# Shaping a minibinder against an SRPBCC domain-containing protein

This site on an SRPBCC domain-containing protein from Pseudomonadota poses a mixed chemical problem. Aromatic side chains and a glycine-rich stretch of helix lie beside loops bearing charged groups. A binder must cover nonpolar surface without stranding those charges away from water or a partner.

Target sequence: MNAPAKAGIRPELTIKRIFDAPRTLVYACWTDEDHTKHWFFPKDFTVPFAESDIRPGGRYRSCLRAPDGTDHWVGGVYRELVPPEKIVFTHAWQDEAGNAEHETLVTITLKDLGGDRTELTFHQAYFLSEASREGHAGGWNETFDELQGYLAGKVAGR

Starting binder, 64 residues: MSRSSKKLRLYVKNPKARRKVERWIKAYLKANGKGPLTDEELRRIVSMLLFLGEVEASDVRLER

All structures and binding effects here come from prediction rather than measurement. Each variant makes substitutions in the best binder so far, called the reference, and replaces it only by outperforming it.

## Helix 2 and the aromatic patch

What do W24L, S47R and F51K do together? Binder W24 contacts target F45, A66, P67 and D68, while S47 grazes the glycine-rich helix. Binder F51 nestles against target P42, W93, G135, H136 and G139, with a backbone hydrogen bond to W93.

Result: Predicted binding is greatly reduced, and no reliable complex emerges. Placing lysine in a largely nonpolar site may contribute, but no substitution is isolated.

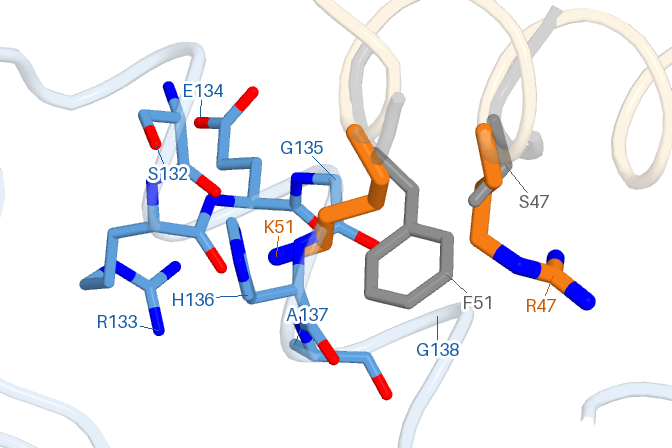
F51K and S47R are overlaid on the reference pose near target E134, G135 and H136, with old side chains gray, new ones orange and target residues blue. Here and below, any dashes link polar atoms that lie close in one sampled model; the text counts only contacts that most of the models share.

How does the combination of L29K, F51S and L52R fare? Binder L29 has no lasting target contact, F51 meets target W93, and L52 rests against target F45, H72 and W93.

Result: The variant underperforms severely in silico, with no dependable placement. Losing neighboring hydrophobic side chains is a plausible cause.

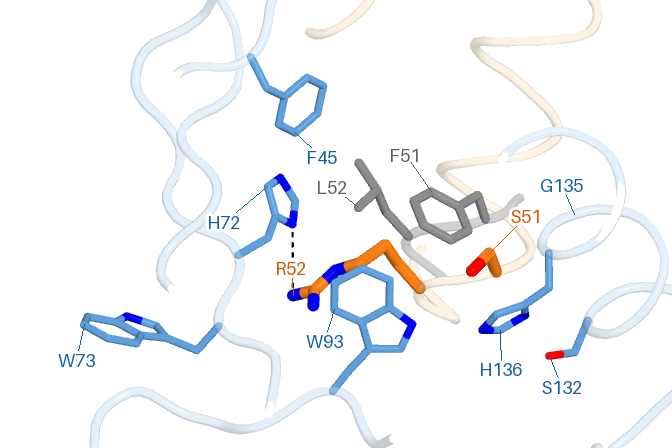
F51S and L52R are shown with target F45, H72, W93 and H136.

What follows from F51A, E54Y and A57L? Binder F51 lies between target W93 and the glycine-rich helix. In the binder's loop, E54 touches target H72 and A57 brushes target A131.

Result: This set is predicted to be very harmful, leaving the bound arrangement uncertain. Larger loop residues apparently cannot make up for the missing ring.

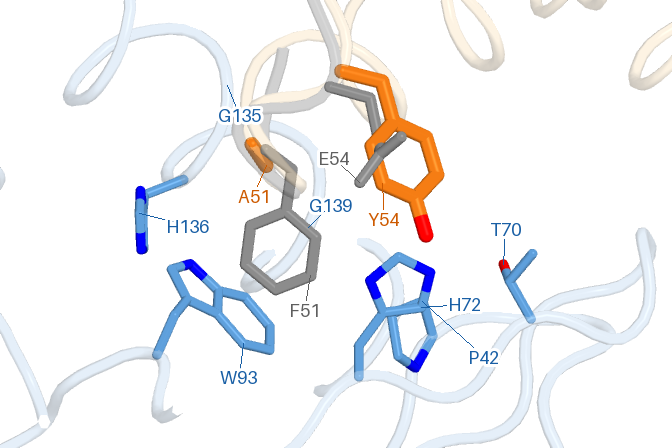
F51A and E54Y are overlaid on the reference pose beside target H72, W93 and H136.

## The acidic loops

What happens with W24R alone? The binder's tryptophan covers target F45, A66, P67 and D68, and hydrogen-bonds to D68.

Result: Predicted binding is essentially unchanged, so the reference stays. Arginine retains only target D68 as a partner, now through a salt bridge, and binder M48 loses contact with target E142. Charge pairing may offset the lost packing.

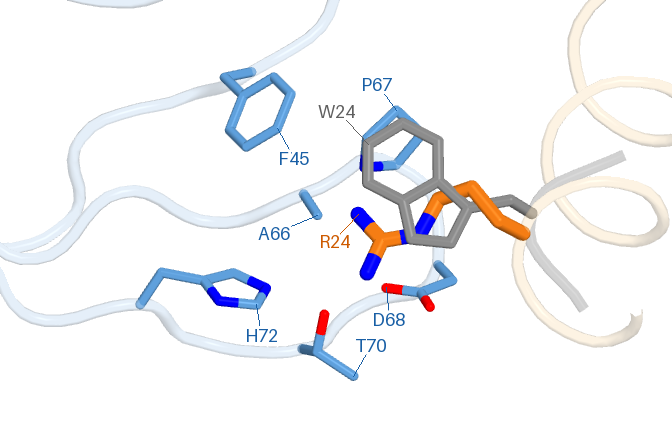
W24R is shown with target F45, A66, P67 and D68.

How does R44Y compare? Binder R44 forms salt bridges with target D44 and E142, lies against K43 and E142, and hydrogen-bonds to the K43 backbone.

Result: The substitution is expected to hurt. Tyrosine preserves the packing and backbone hydrogen bond, so the missing salt bridges are the likely cost. Elsewhere, binder N32 gains a hydrogen bond to target D44, while W24 loses its bond to target D68.

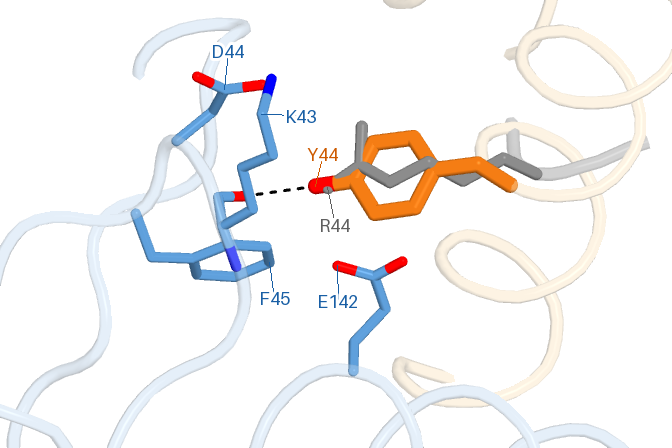
R44Y appears among target K43, D44, F45 and E142.

And R44W, which replaces the same link to target K43, D44 and E142?

Result: It is computed to be strongly unfavorable, with no trustworthy docking. Tryptophan also lacks charge, and its bulk may fit less readily than tyrosine's.

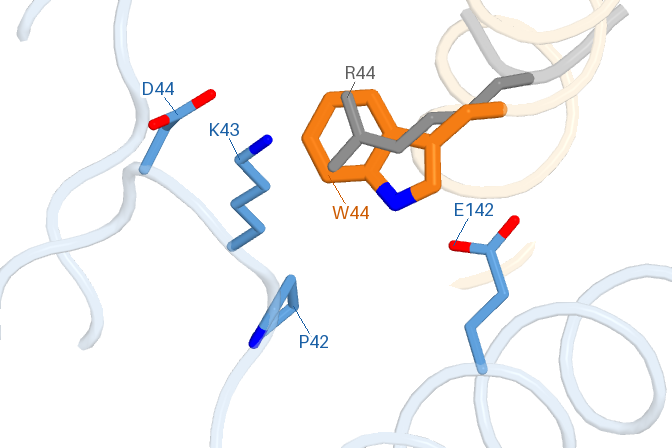
R44W is shown beside target P42, K43, D44 and E142.

## The aromatic patch and its margins

What is the effect of A27H, F51S and E54H? Binder A27 touches target D68, F51 adjoins target W93, and E54 meets target H72.

Result: Predicted binding is sharply reduced, and the interface is unresolved. Serine cannot fill a ring's space, though either histidine could also contribute.

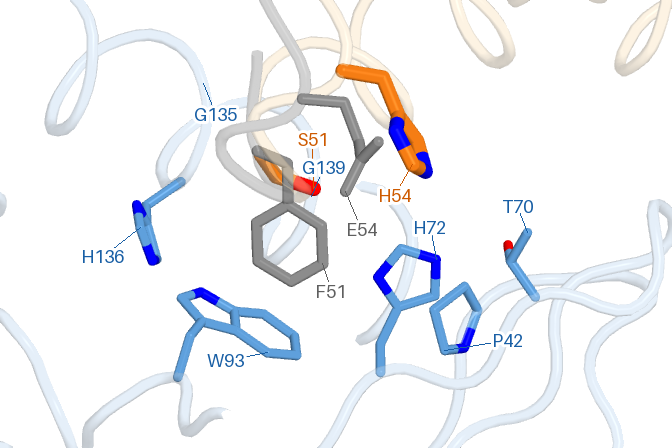
F51S and E54H are drawn with target P42, H72, W93 and H136.

Do N32H, F51E and L52Y help or hurt? Binder N32 skims target D44, while F51 and L52 share target W93.

Result: Together they are expected to hurt greatly, and no credible complex forms in the model. Burying glutamate would be costly, but the effects cannot be separated.

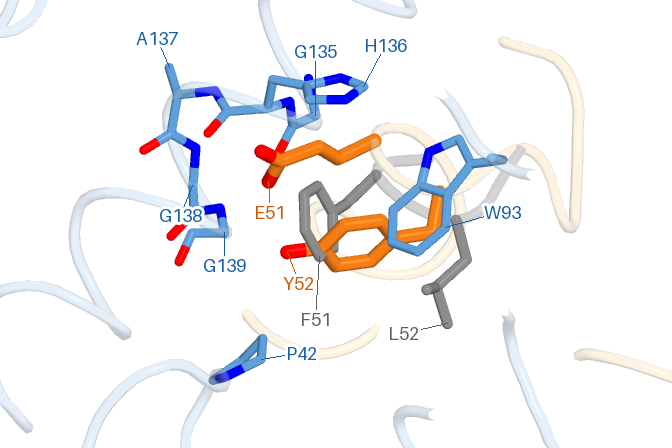
L52Y and F51E are overlaid on the reference pose near target P42, W93 and G135.

What about R44H, L50D and F51G? Binder R44 pairs with target D44 and E142, L50 lightly touches target A131 and G135, and F51 lies against that same helix.

Result: The variant underperforms by a wide margin in silico, without a settled binding mode. Lost charge, lost packing and glycine's tendency to loosen helices could all matter.

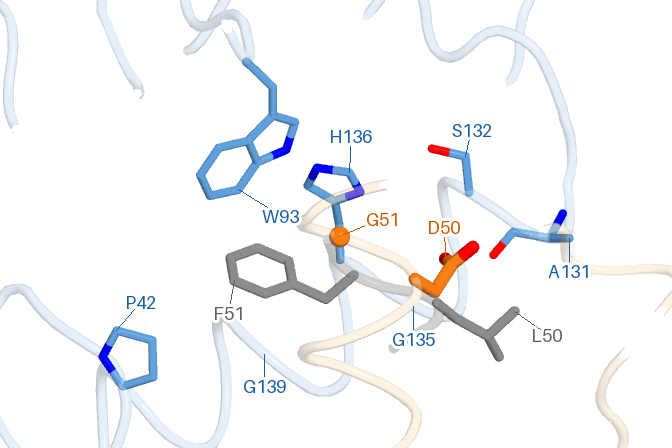
F51G and L50D appear with target W93, A131, G135 and H136.

## Along the two binder helices

What does A31L do? Binder A31, in helix 1, makes no persistent contact with the target.

Result: Predicted binding is improved, and this variant becomes the reference. Leucine reaches target D44 and binder N32 gains a hydrogen bond to it, although W24 loses its bond to target D68. The longer side chain probably extends the interface to surface that alanine cannot reach.

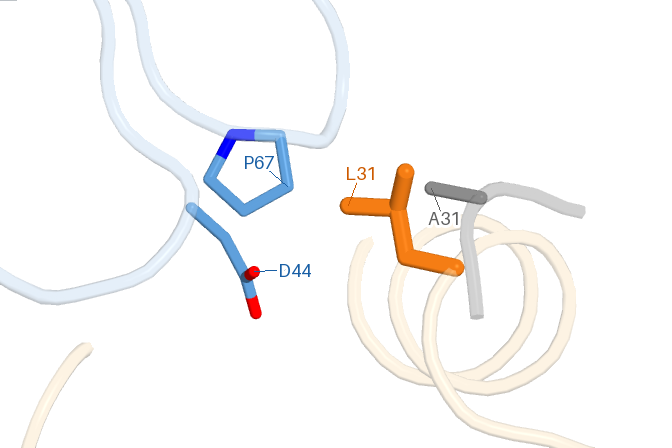
A31L is shown with target D44 and P67.

With L31 in place, how do Y28M, N32D and F51Y fare? Binder Y28 grazes target D44, N32 hydrogen-bonds to target K43 and D44, and F51 sits among target P42, W93 and the glycine-rich helix.

Result: The variant outperforms the reference in silico, and all three substitutions carry forward. Y51 keeps phenylalanine's contacts, M28 and D32 have no stable target partners, and binder W24 leaves target A66. Tyrosine appears to suit the site, but the contacts do not explain the gain, and no single substitution can claim it.

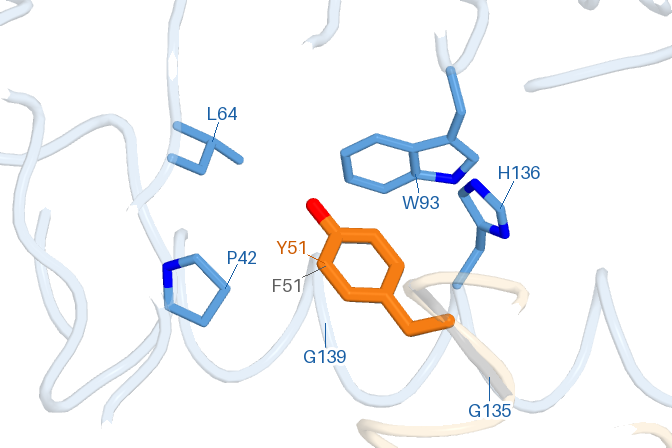
F51Y is drawn among target P42, L64, W93 and H136.

## Around the target's F45 loop

How does R44H behave alone? Binder R44 still bonds to the target's K43 backbone and pairs with its D44 and E142.

Result: It is predicted to be harmful. Histidine makes only a hydrogen bond to target E142, while binder W24 regains target A66. Shorter and mostly neutral, histidine probably cannot replace the salt bridges.

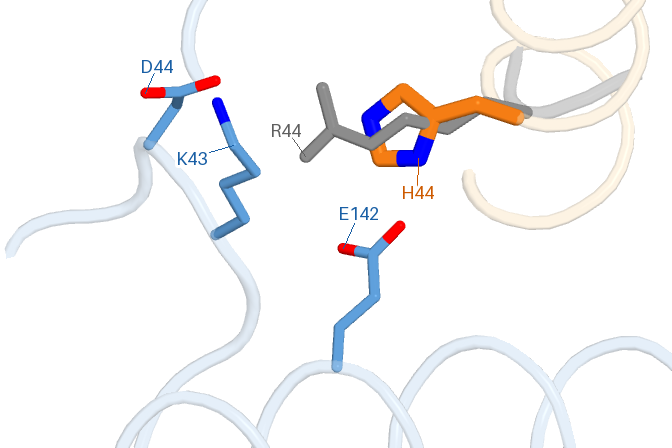
R44H appears beside target K43, D44 and E142.

What comes of W24F, L31Y and M48Y? Binder W24 contacts target F45, P67 and D68, L31 touches target D44, and M48 rests on target P42 and F45.

Result: The combination is computed to be highly unfavorable, with no reliable bound structure. New rings at binder positions 31 and 48 may crowd the interface, though no individual cause is established.

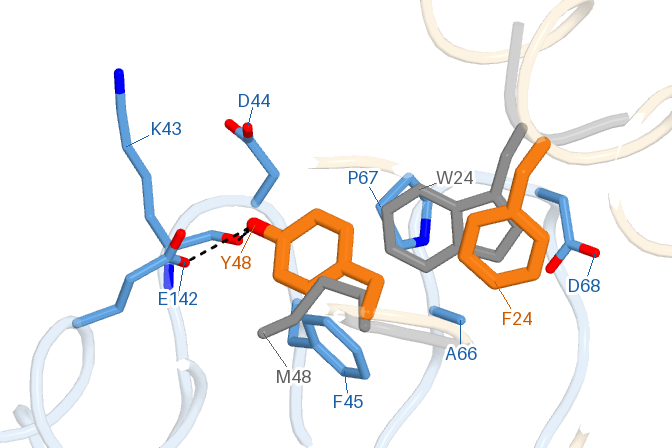
M48Y and W24F are shown with target D44, F45, P67 and D68.

What does L52R do by itself? The binder's leucine lies against target F45, H72 and W93.

Result: Predicted binding is drastically reduced, and the binder cannot be placed with confidence. This isolated substitution suggests that the aromatic cluster accommodates a compact hydrophobe far more easily than a long, charged side chain.

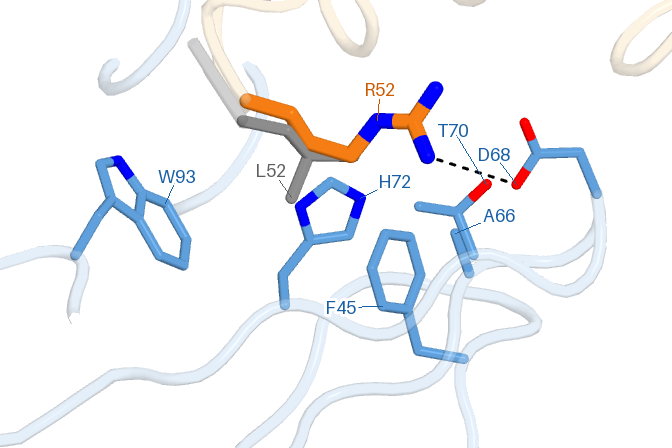
L52R is drawn near target F45, H72 and W93.

How does W24L fare on its own? Binder W24 spans target F45, P67 and D68.

Result: The variant underperforms in silico. Leucine touches only target D68, and binder M48 trades target P42 for P67. Like arginine earlier, leucine gives up the ring's broad packing, but it offers no salt bridge that might compensate.

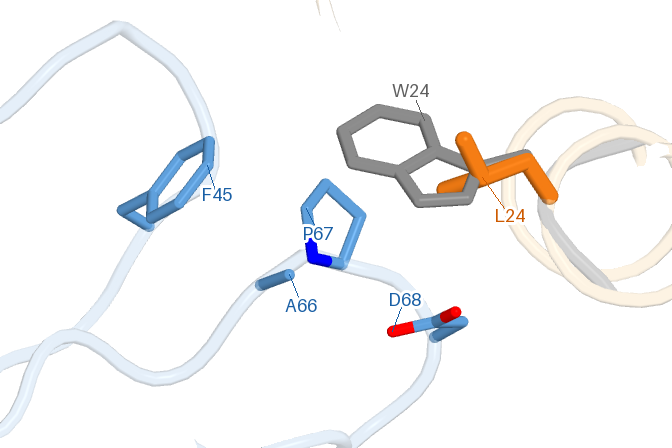
W24L appears with target F45, A66, P67 and D68.

What is the effect of R44N, at the binder's link to target K43, D44 and E142?

Result: It is expected to hurt severely. Asparagine holds no consistent target contact, although binder W24 recovers target A66. It is neutral and probably too short to reach arginine's partners.

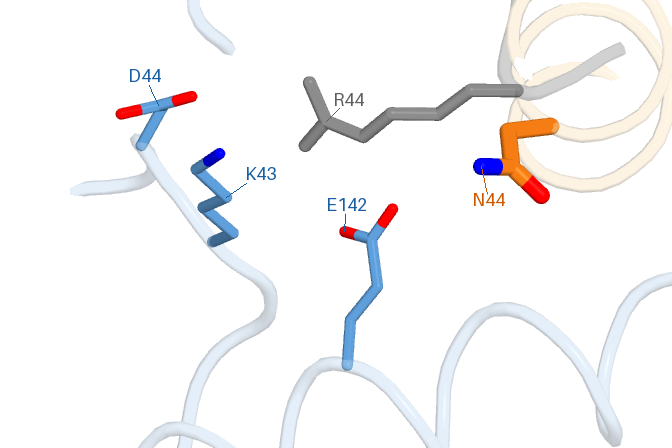
R44N is shown near target K43, D44 and E142.

## The whole interface

The best design carries Y28M, A31L, N32D and F51Y. It far outperforms the start in silico, and its interface is confidently predicted.

Final sequence: MSRSSKKLRLYVKNPKARRKVERWIKAMLKLDGKGPLTDEELRRIVSMLLYLGEVEASDVRLER

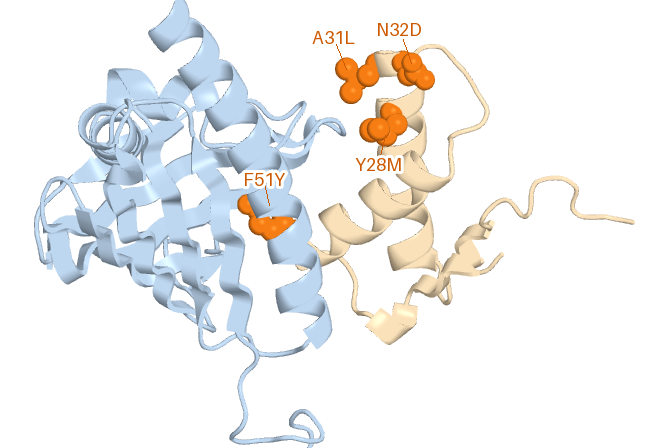
The final complex shows the target in pale blue and the binder in pale orange, with side chains that differ from the start as orange spheres.

The predictions favor a hydrophobic center on binder helix 2: an aromatic ring at 51 against target W93 and the glycine-rich helix, leucine at 52 against target F45, H72 and W93, and M48 over target P42 and F45. Beside it, they favor arginine at binder position 44, which has the reach and charge to pair with target D44 and E142.

On helix 1, leucine at 31 is predicted to be helpful. Position 24 favors tryptophan over leucine, with arginine computed to be harmless in the starting design. Binder R23 also pairs with target D68, though its contribution is untested.

The predictions argue against arginine at 52 and against aromatic or shorter replacements at 44. Small or charged residues at 51 also look unfavorable, with the caution that each appears only alongside other substitutions.